Mutating a minibinder against a Lysinibacillus DUF1883 protein

The starting design is a 65-residue minibinder that lays its first strand alongside a strand of its target, a DUF1883 domain-containing protein from an unclassified Lysinibacillus. All structures and binding changes here are computed predictions, not observations.

Target: MQFLHKRMFLREGQRVRVTLNRPANVKFMSDSNFSNYRNGRKHSYFYGQVINNTVIIPASSTGMWNITIDLGLAGGSIRHSIEII

Starting design: SAADRYTYEVTFPADPDEPLRVRAFDADGRPVAVEARREENRPNFVRLPDGLYVPYPGYRLRPLR

Modelled complex:
């Protein structure tokens, strides 16, 4: 399964707005969980399918965070943007 | 640092052996050419602007152990 990925530094209490033009699977995870994710292992993450074209994700701690976006097995095109608010 | 420089359109092909395609657009909606860079510590991914990464063609998640 293919995915796109962004890694960013966030301070506790910052929020990330992910805007999409269609439903997609959005995951927000630590570096260690992203390592498990990319290697097909069990992993923990926040948030799942985005249905209403926007999700706002609060950072629960200061550090590096990883956002992944995928469309599952079906493929297709997606437009996205990510901003810190 | 508050927002991505570009909006990205990513095409995930139904055949996972085909490359992801990426288009970028500036704030005015105009297409821009973006440079993809390989990073030595991420051999299965290429880096795009705004810290975005996409896998090389044919990359897949490994099965669960």

Binder Tyr8, Val10 and Phe12 form backbone hydrogen bonds with target His80, Ile78 and Gly76, while binder Glu9 makes a salt bridge with target Arg79. Each round mutates the best binder so far, called the template, and is judged against it.

Round 1. Is Asp4→Ser tolerated without loss of affinity?

Result: No, predicted affinity falls sharply. The variant cannot be placed reliably on the target. Asp4, a loop residue, has no stable target contact at this stage, so contacts do not explain the loss.

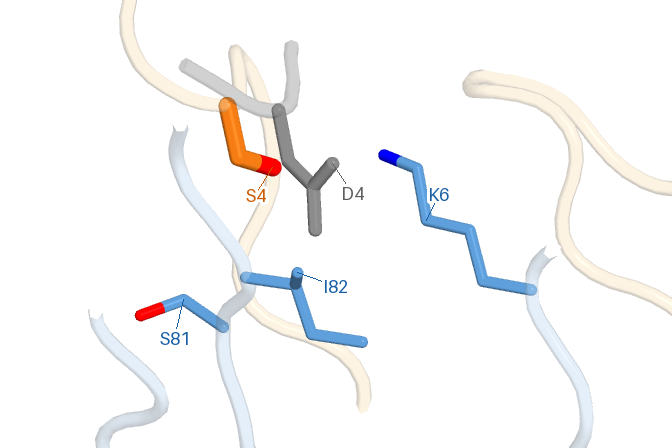
Asp4→Ser near target Lys6, Ser81 and Ile82, with the old side chain gray, the new one orange and target residues blue. Only one of the repeated predictions is pictured each time, with dashes for its possible hydrogen bonds; some don't hold up in repeat predictions, and the text doesn't count them.

Round 2. After Tyr59→Asn and Arg62→Gln, how well does this binder bind?

Result: About as well as before, by prediction, so the template stays. Loop position 59 stops grazing target Gln2 and Phe3, while 62 starts brushing target Gly40. Both contacts are marginal.

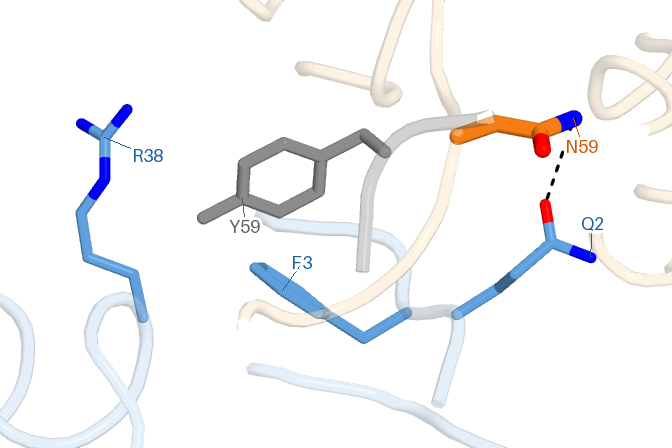
Tyr59→Asn with target Gln2, Phe3 and Arg38.

Round 3. Would adopting Asp4→Tyr and Val10→Pro improve the template?

Result: No, a large setback is predicted, with no dependable pose. Val10 normally rests on target Leu4 and pairs with target Ile78. Proline lacks the backbone NH used in strand pairing, a plausible cause, though Tyr4 may also contribute.

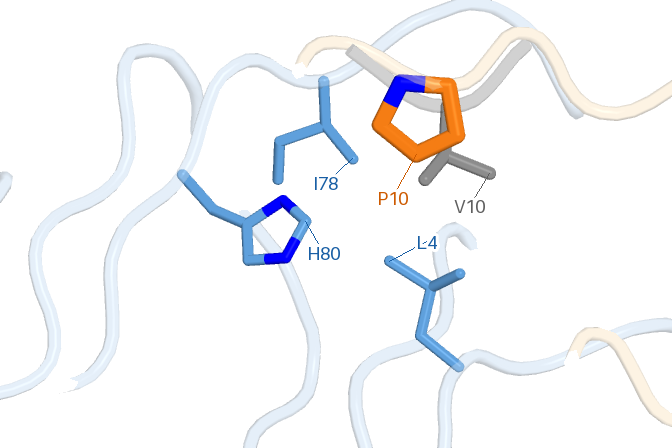
Val10→Pro with target Leu4, Ile78 and His80.

Round 4. Does affinity hold up under Arg42→Val?

Result: No, it is predicted to fall. The loop arginine only skims target Arg38, and the variant's placement is uncertain, leaving the cause unclear.

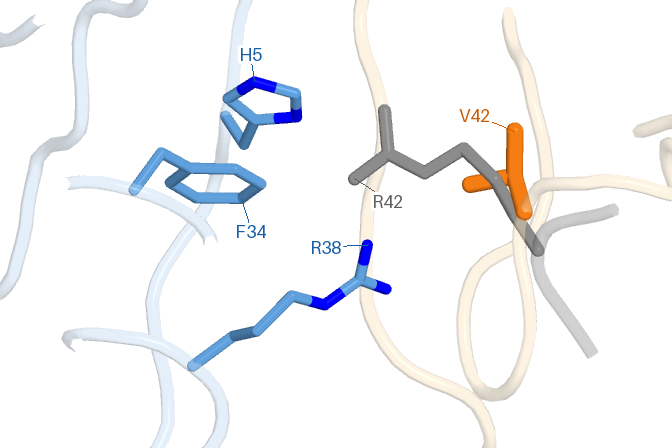
Arg42→Val with target His5, Phe34 and Arg38.

Round 5. How well does the design bind after Arg62→Tyr?

Result: Less well, the prediction suggests. No trustworthy pose emerges, and Arg62 has no lasting target contact to account for that.

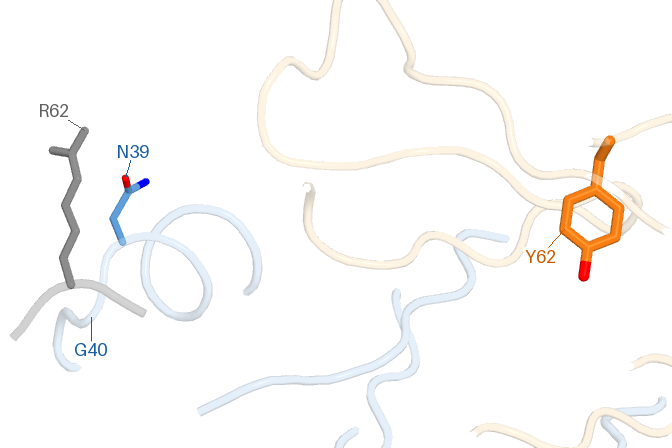
Arg62→Tyr, overlaid on the earlier pose, with target Asn39 and Gly40.

Round 6. Would switching to Ser1→Phe improve binding?

Result: No, a setback is expected. Ser1 lightly brushes target Ile84, while the variant has no clear placement from which to read a reason.

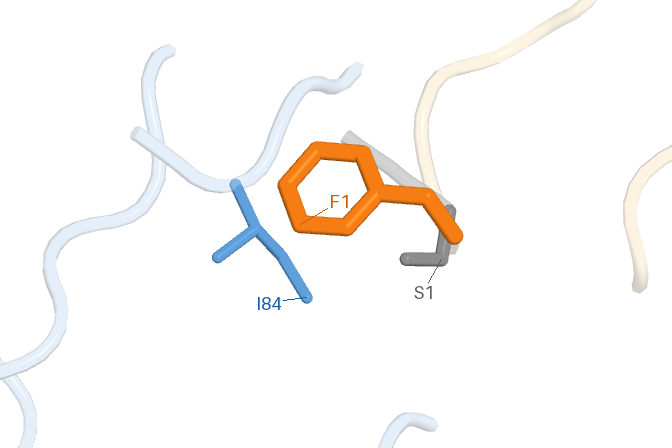
Ser1→Phe with target Ile84.

Round 7. Are Asp4→Val and Arg62→Gln tolerated together?

Result: No, computed affinity drops and the pose becomes uncertain. Neither original residue steadily touches the target, so the loss goes unexplained.

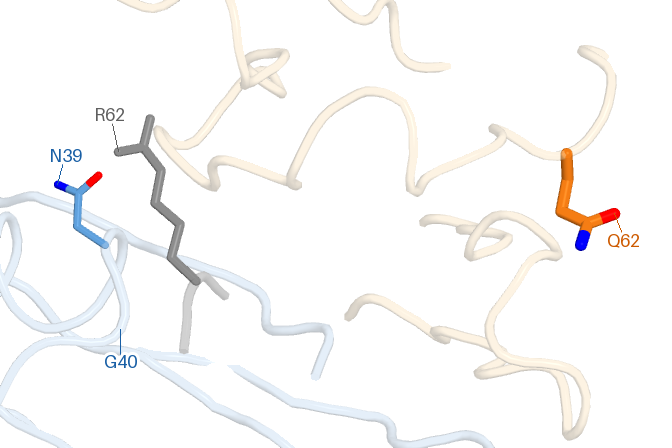
Arg62→Gln, overlaid on the earlier pose, with target Asn39 and Gly40.

Round 8. After Pro55→Asn, how well does this binder bind?

Result: Far better, by prediction, and it becomes the template. Pro55, in the fourth strand, only grazes target Phe3. Asn55 packs against that residue, pairs with its backbone and hydrogen-bonds to the backbone of target Met1. Restoring a backbone NH probably allows the new pairing. The pose also shifts, bringing binder Phe45 against target Phe34 and the backbone of binder Pro13 into a hydrogen bond with target Gln2.

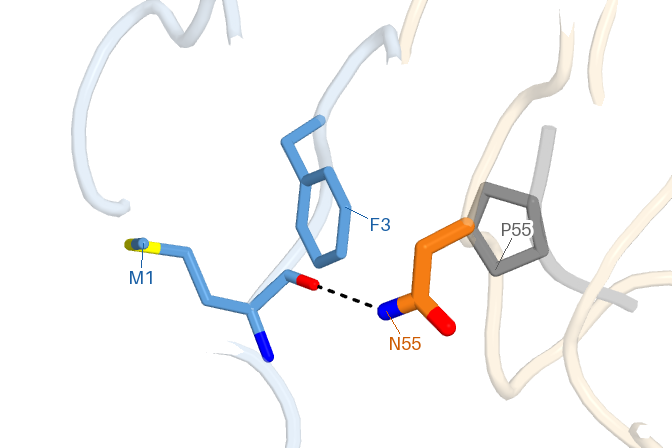
Pro55→Asn with target Met1 and Phe3.

Round 9. Would adopting Asp4→Gly and Thr7→Ser improve the template?

Result: No, a large setback is predicted. In the shifted pose, Asp4 forms a salt bridge with target Lys6 and hydrogen bonds with target Ile82; glycine keeps neither. Position 7 loosens from target Arg79, and binder Ala2 stops pairing with target Ile84. Glycine's flexibility may unsettle this segment, but the mutations are not separated.

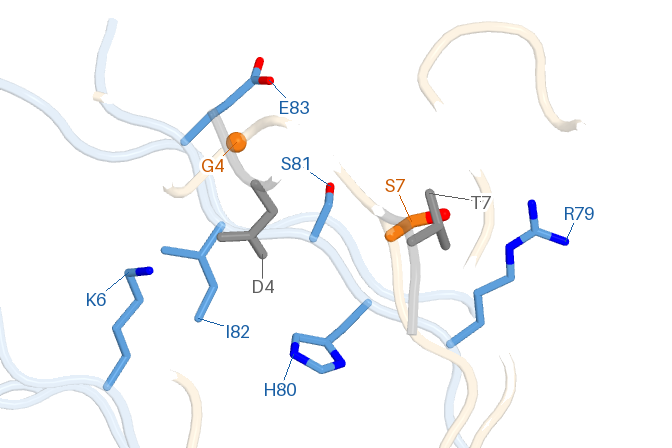
Asp4→Gly and Thr7→Ser with target Lys6 and Arg79 through Glu83.

Round 10. Are Asp4→Thr and Phe45→Tyr tolerated without loss of affinity?

Result: Yes, predicted affinity even improves, and both join the template. Thr4 gives up the salt bridge but still holds target Ile82. Phe45 lies against target Phe3 and Phe34; Tyr45 keeps the first contact and adds packing and hydrogen bonds with target His5 and Arg38. Binder Ser1 replaces Ala2 in pairing with target Ile84, and binder Ala3 bonds through its backbone to target Lys6 and Ile82. This round alone cannot divide the credit.

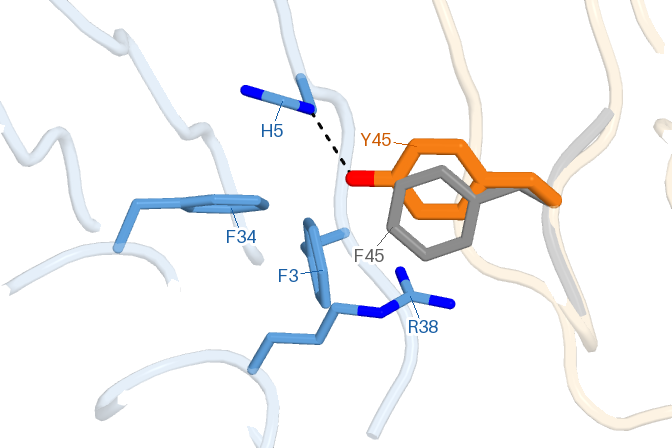
Phe45→Tyr with target Phe3, His5, Phe34 and Arg38.

Round 11. How well does the design bind after Ser1→Leu and Thr7→Asn?

Result: Weaker binding is predicted. Leu1 keeps the pairing with target Ile84, and Asn7 firms up loose contacts, packing against target Arg79 and hydrogen-bonding to target Ser81. These contacts do not explain the decline.

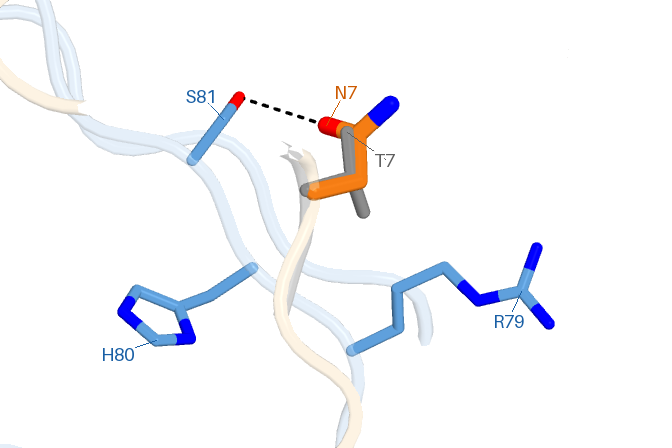
Thr7→Asn with target Arg79, His80 and Ser81.

Round 12. Would switching to Pro43→Gly improve binding?

Result: No, it is modelled as a lateral change and is not kept. The loop loses a backbone hydrogen bond to target Arg38, which therefore seems dispensable.

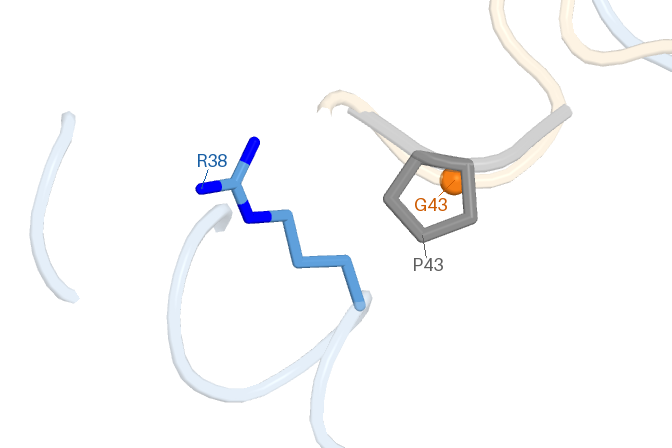
Pro43→Gly with target Arg38.

Round 13. Does affinity hold up under Glu9→Asn and Tyr45→Phe?

Result: No, it is expected to fall. Asn9 still leans on target Arg79 but has no charge for the salt bridge, and Phe45 loses the hydrogen bonds to target His5 and Arg38. Either loss could matter.

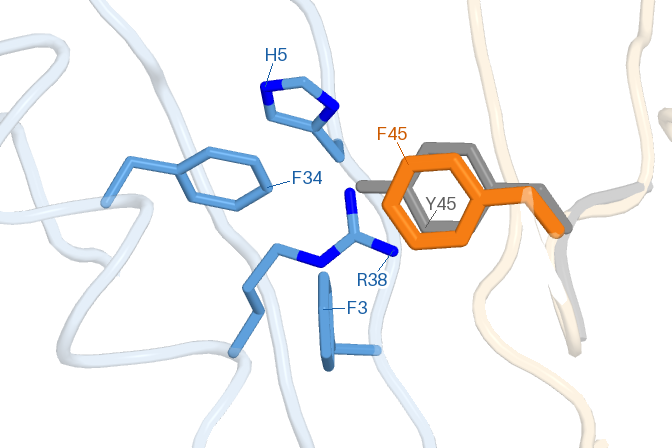
Tyr45→Phe with target Phe3, His5, Phe34 and Arg38.

Round 14. After Ala3→Asp and Asp50→Asn, how well does this binder bind?

Result: Far less well, by prediction. Position 3 lets go of target Lys6 and Ile82, and position 50 loses its backbone bond to that lysine. Binder Ser1 and Thr4 also lose their pairing, suggesting that the N-terminus peels away, though neither mutation can be singled out.

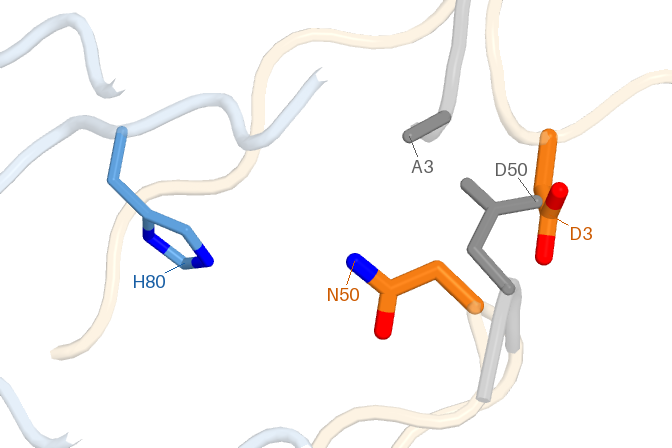
Ala3→Asp and Asp50→Asn with target His80, the old binder overlaid on the new pose.

Round 15. Would adopting Tyr8→His and Asp50→Met improve the template?

Result: No, a setback is computed. His8 retains the contacts with target His80, and Met50 the bond to target Lys6. Binder Ser1 and Ala3 lose backbone hydrogen bonds, so the cost may be indirect.

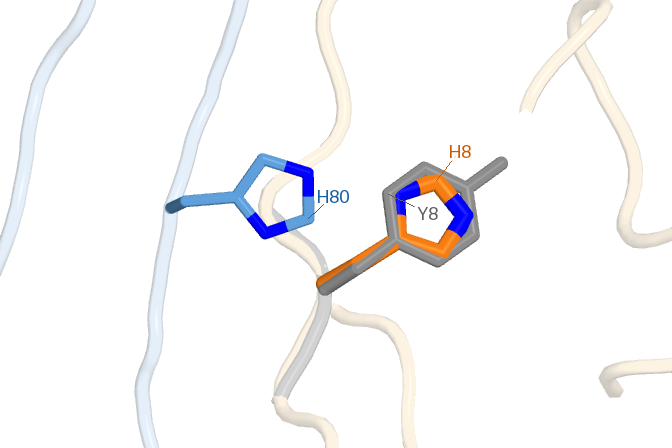
Tyr8→His with target His80.

Round 16. Is Tyr45→Phe tolerated on its own?

Result: No, predicted affinity declines. The ring still meets target Arg38, but loses both hydrogen bonds and its packing with target Phe3 and His5. This isolates a benefit of the tyrosine hydroxyl, which probably anchors the ring among polar neighbours.

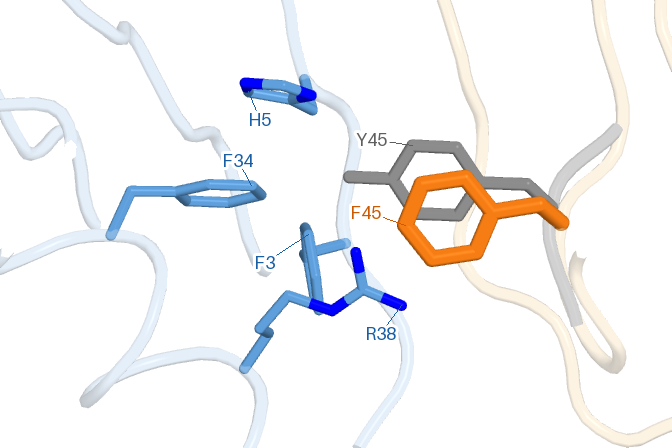
Tyr45→Phe with target Phe3, His5, Phe34 and Arg38.

Round 17. How well does the design bind after Leu52→Tyr?

Result: Much weaker binding is predicted. Leu52, in the fourth strand, nestles against target Leu4 and His80. Tyrosine trades target Leu4 for target Lys6 and Ile82, while binder Ser1 and Ala3 lose backbone bonds. The larger ring may crowd the binder's N-terminus.

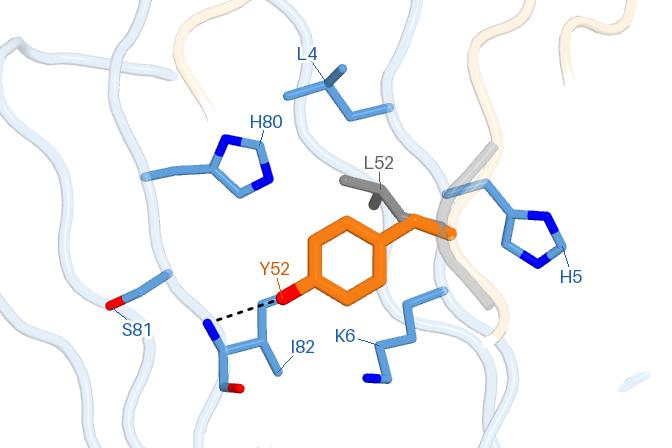
Leu52→Tyr with target Leu4, Lys6, His80 and Ile82.

Round 18. Would switching to Val10→Leu and Gly51→Asp improve binding?

Result: No, a setback is predicted. Leu10 keeps valine's contacts, and position 51 still only skims target His5 and Lys6. However, binder Phe12 leaves target Leu4, and binder Leu52 leaves target His80. Either mutation might disturb that packing.

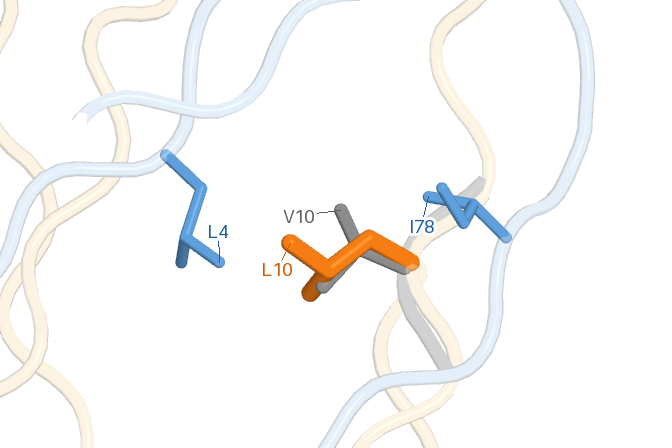
Val10→Leu with target Leu4 and Ile78.

The best design comes from round 10, carries Asp4→Thr, Phe45→Tyr and Pro55→Asn, and is predicted to bind far better than the start, with a confidently modelled interface.

Final design: SAATRYTYEVTFPADPDEPLRVRAFDADGRPVAVEARREENRPNYVRLPDGLYVNYPGYRLRPLR

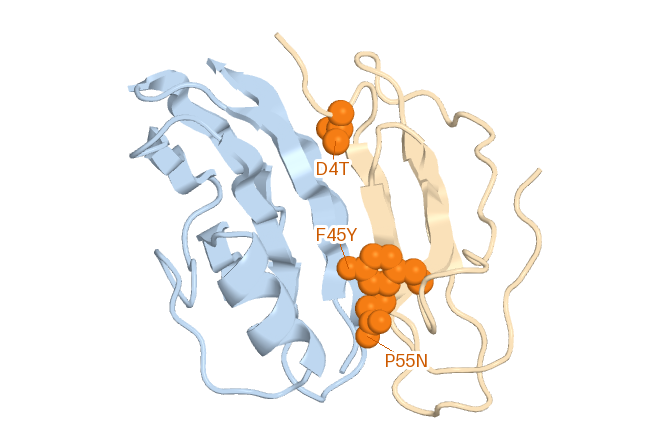
The final complex, with the target pale blue, the binder pale orange and mutated side chains as orange spheres.

The predictions favor a binder that pairs with two target strands. Binder positions 1, 3, 4, 8, 10 and 12 follow target Gly76 through Ile84, while binder Tyr53 and Asn55 pair with target His5 and Phe3. The clearest side-chain preferences are asparagine over proline at 55, a hydrogen-bonding tyrosine at 45, and leucine over tyrosine at 52. Hydrophobic Val10 and Phe12 cover target Leu4, and acidic Glu9 complements target Arg79, although none is tested alone.

The predictions argue against proline in the pairing strands and against changes that loosen the N-terminus, where the best design has small residues: Ser1, Ala3 and Thr4. Even loop positions with little target contact, such as 42 and 62, should not be assumed free to change.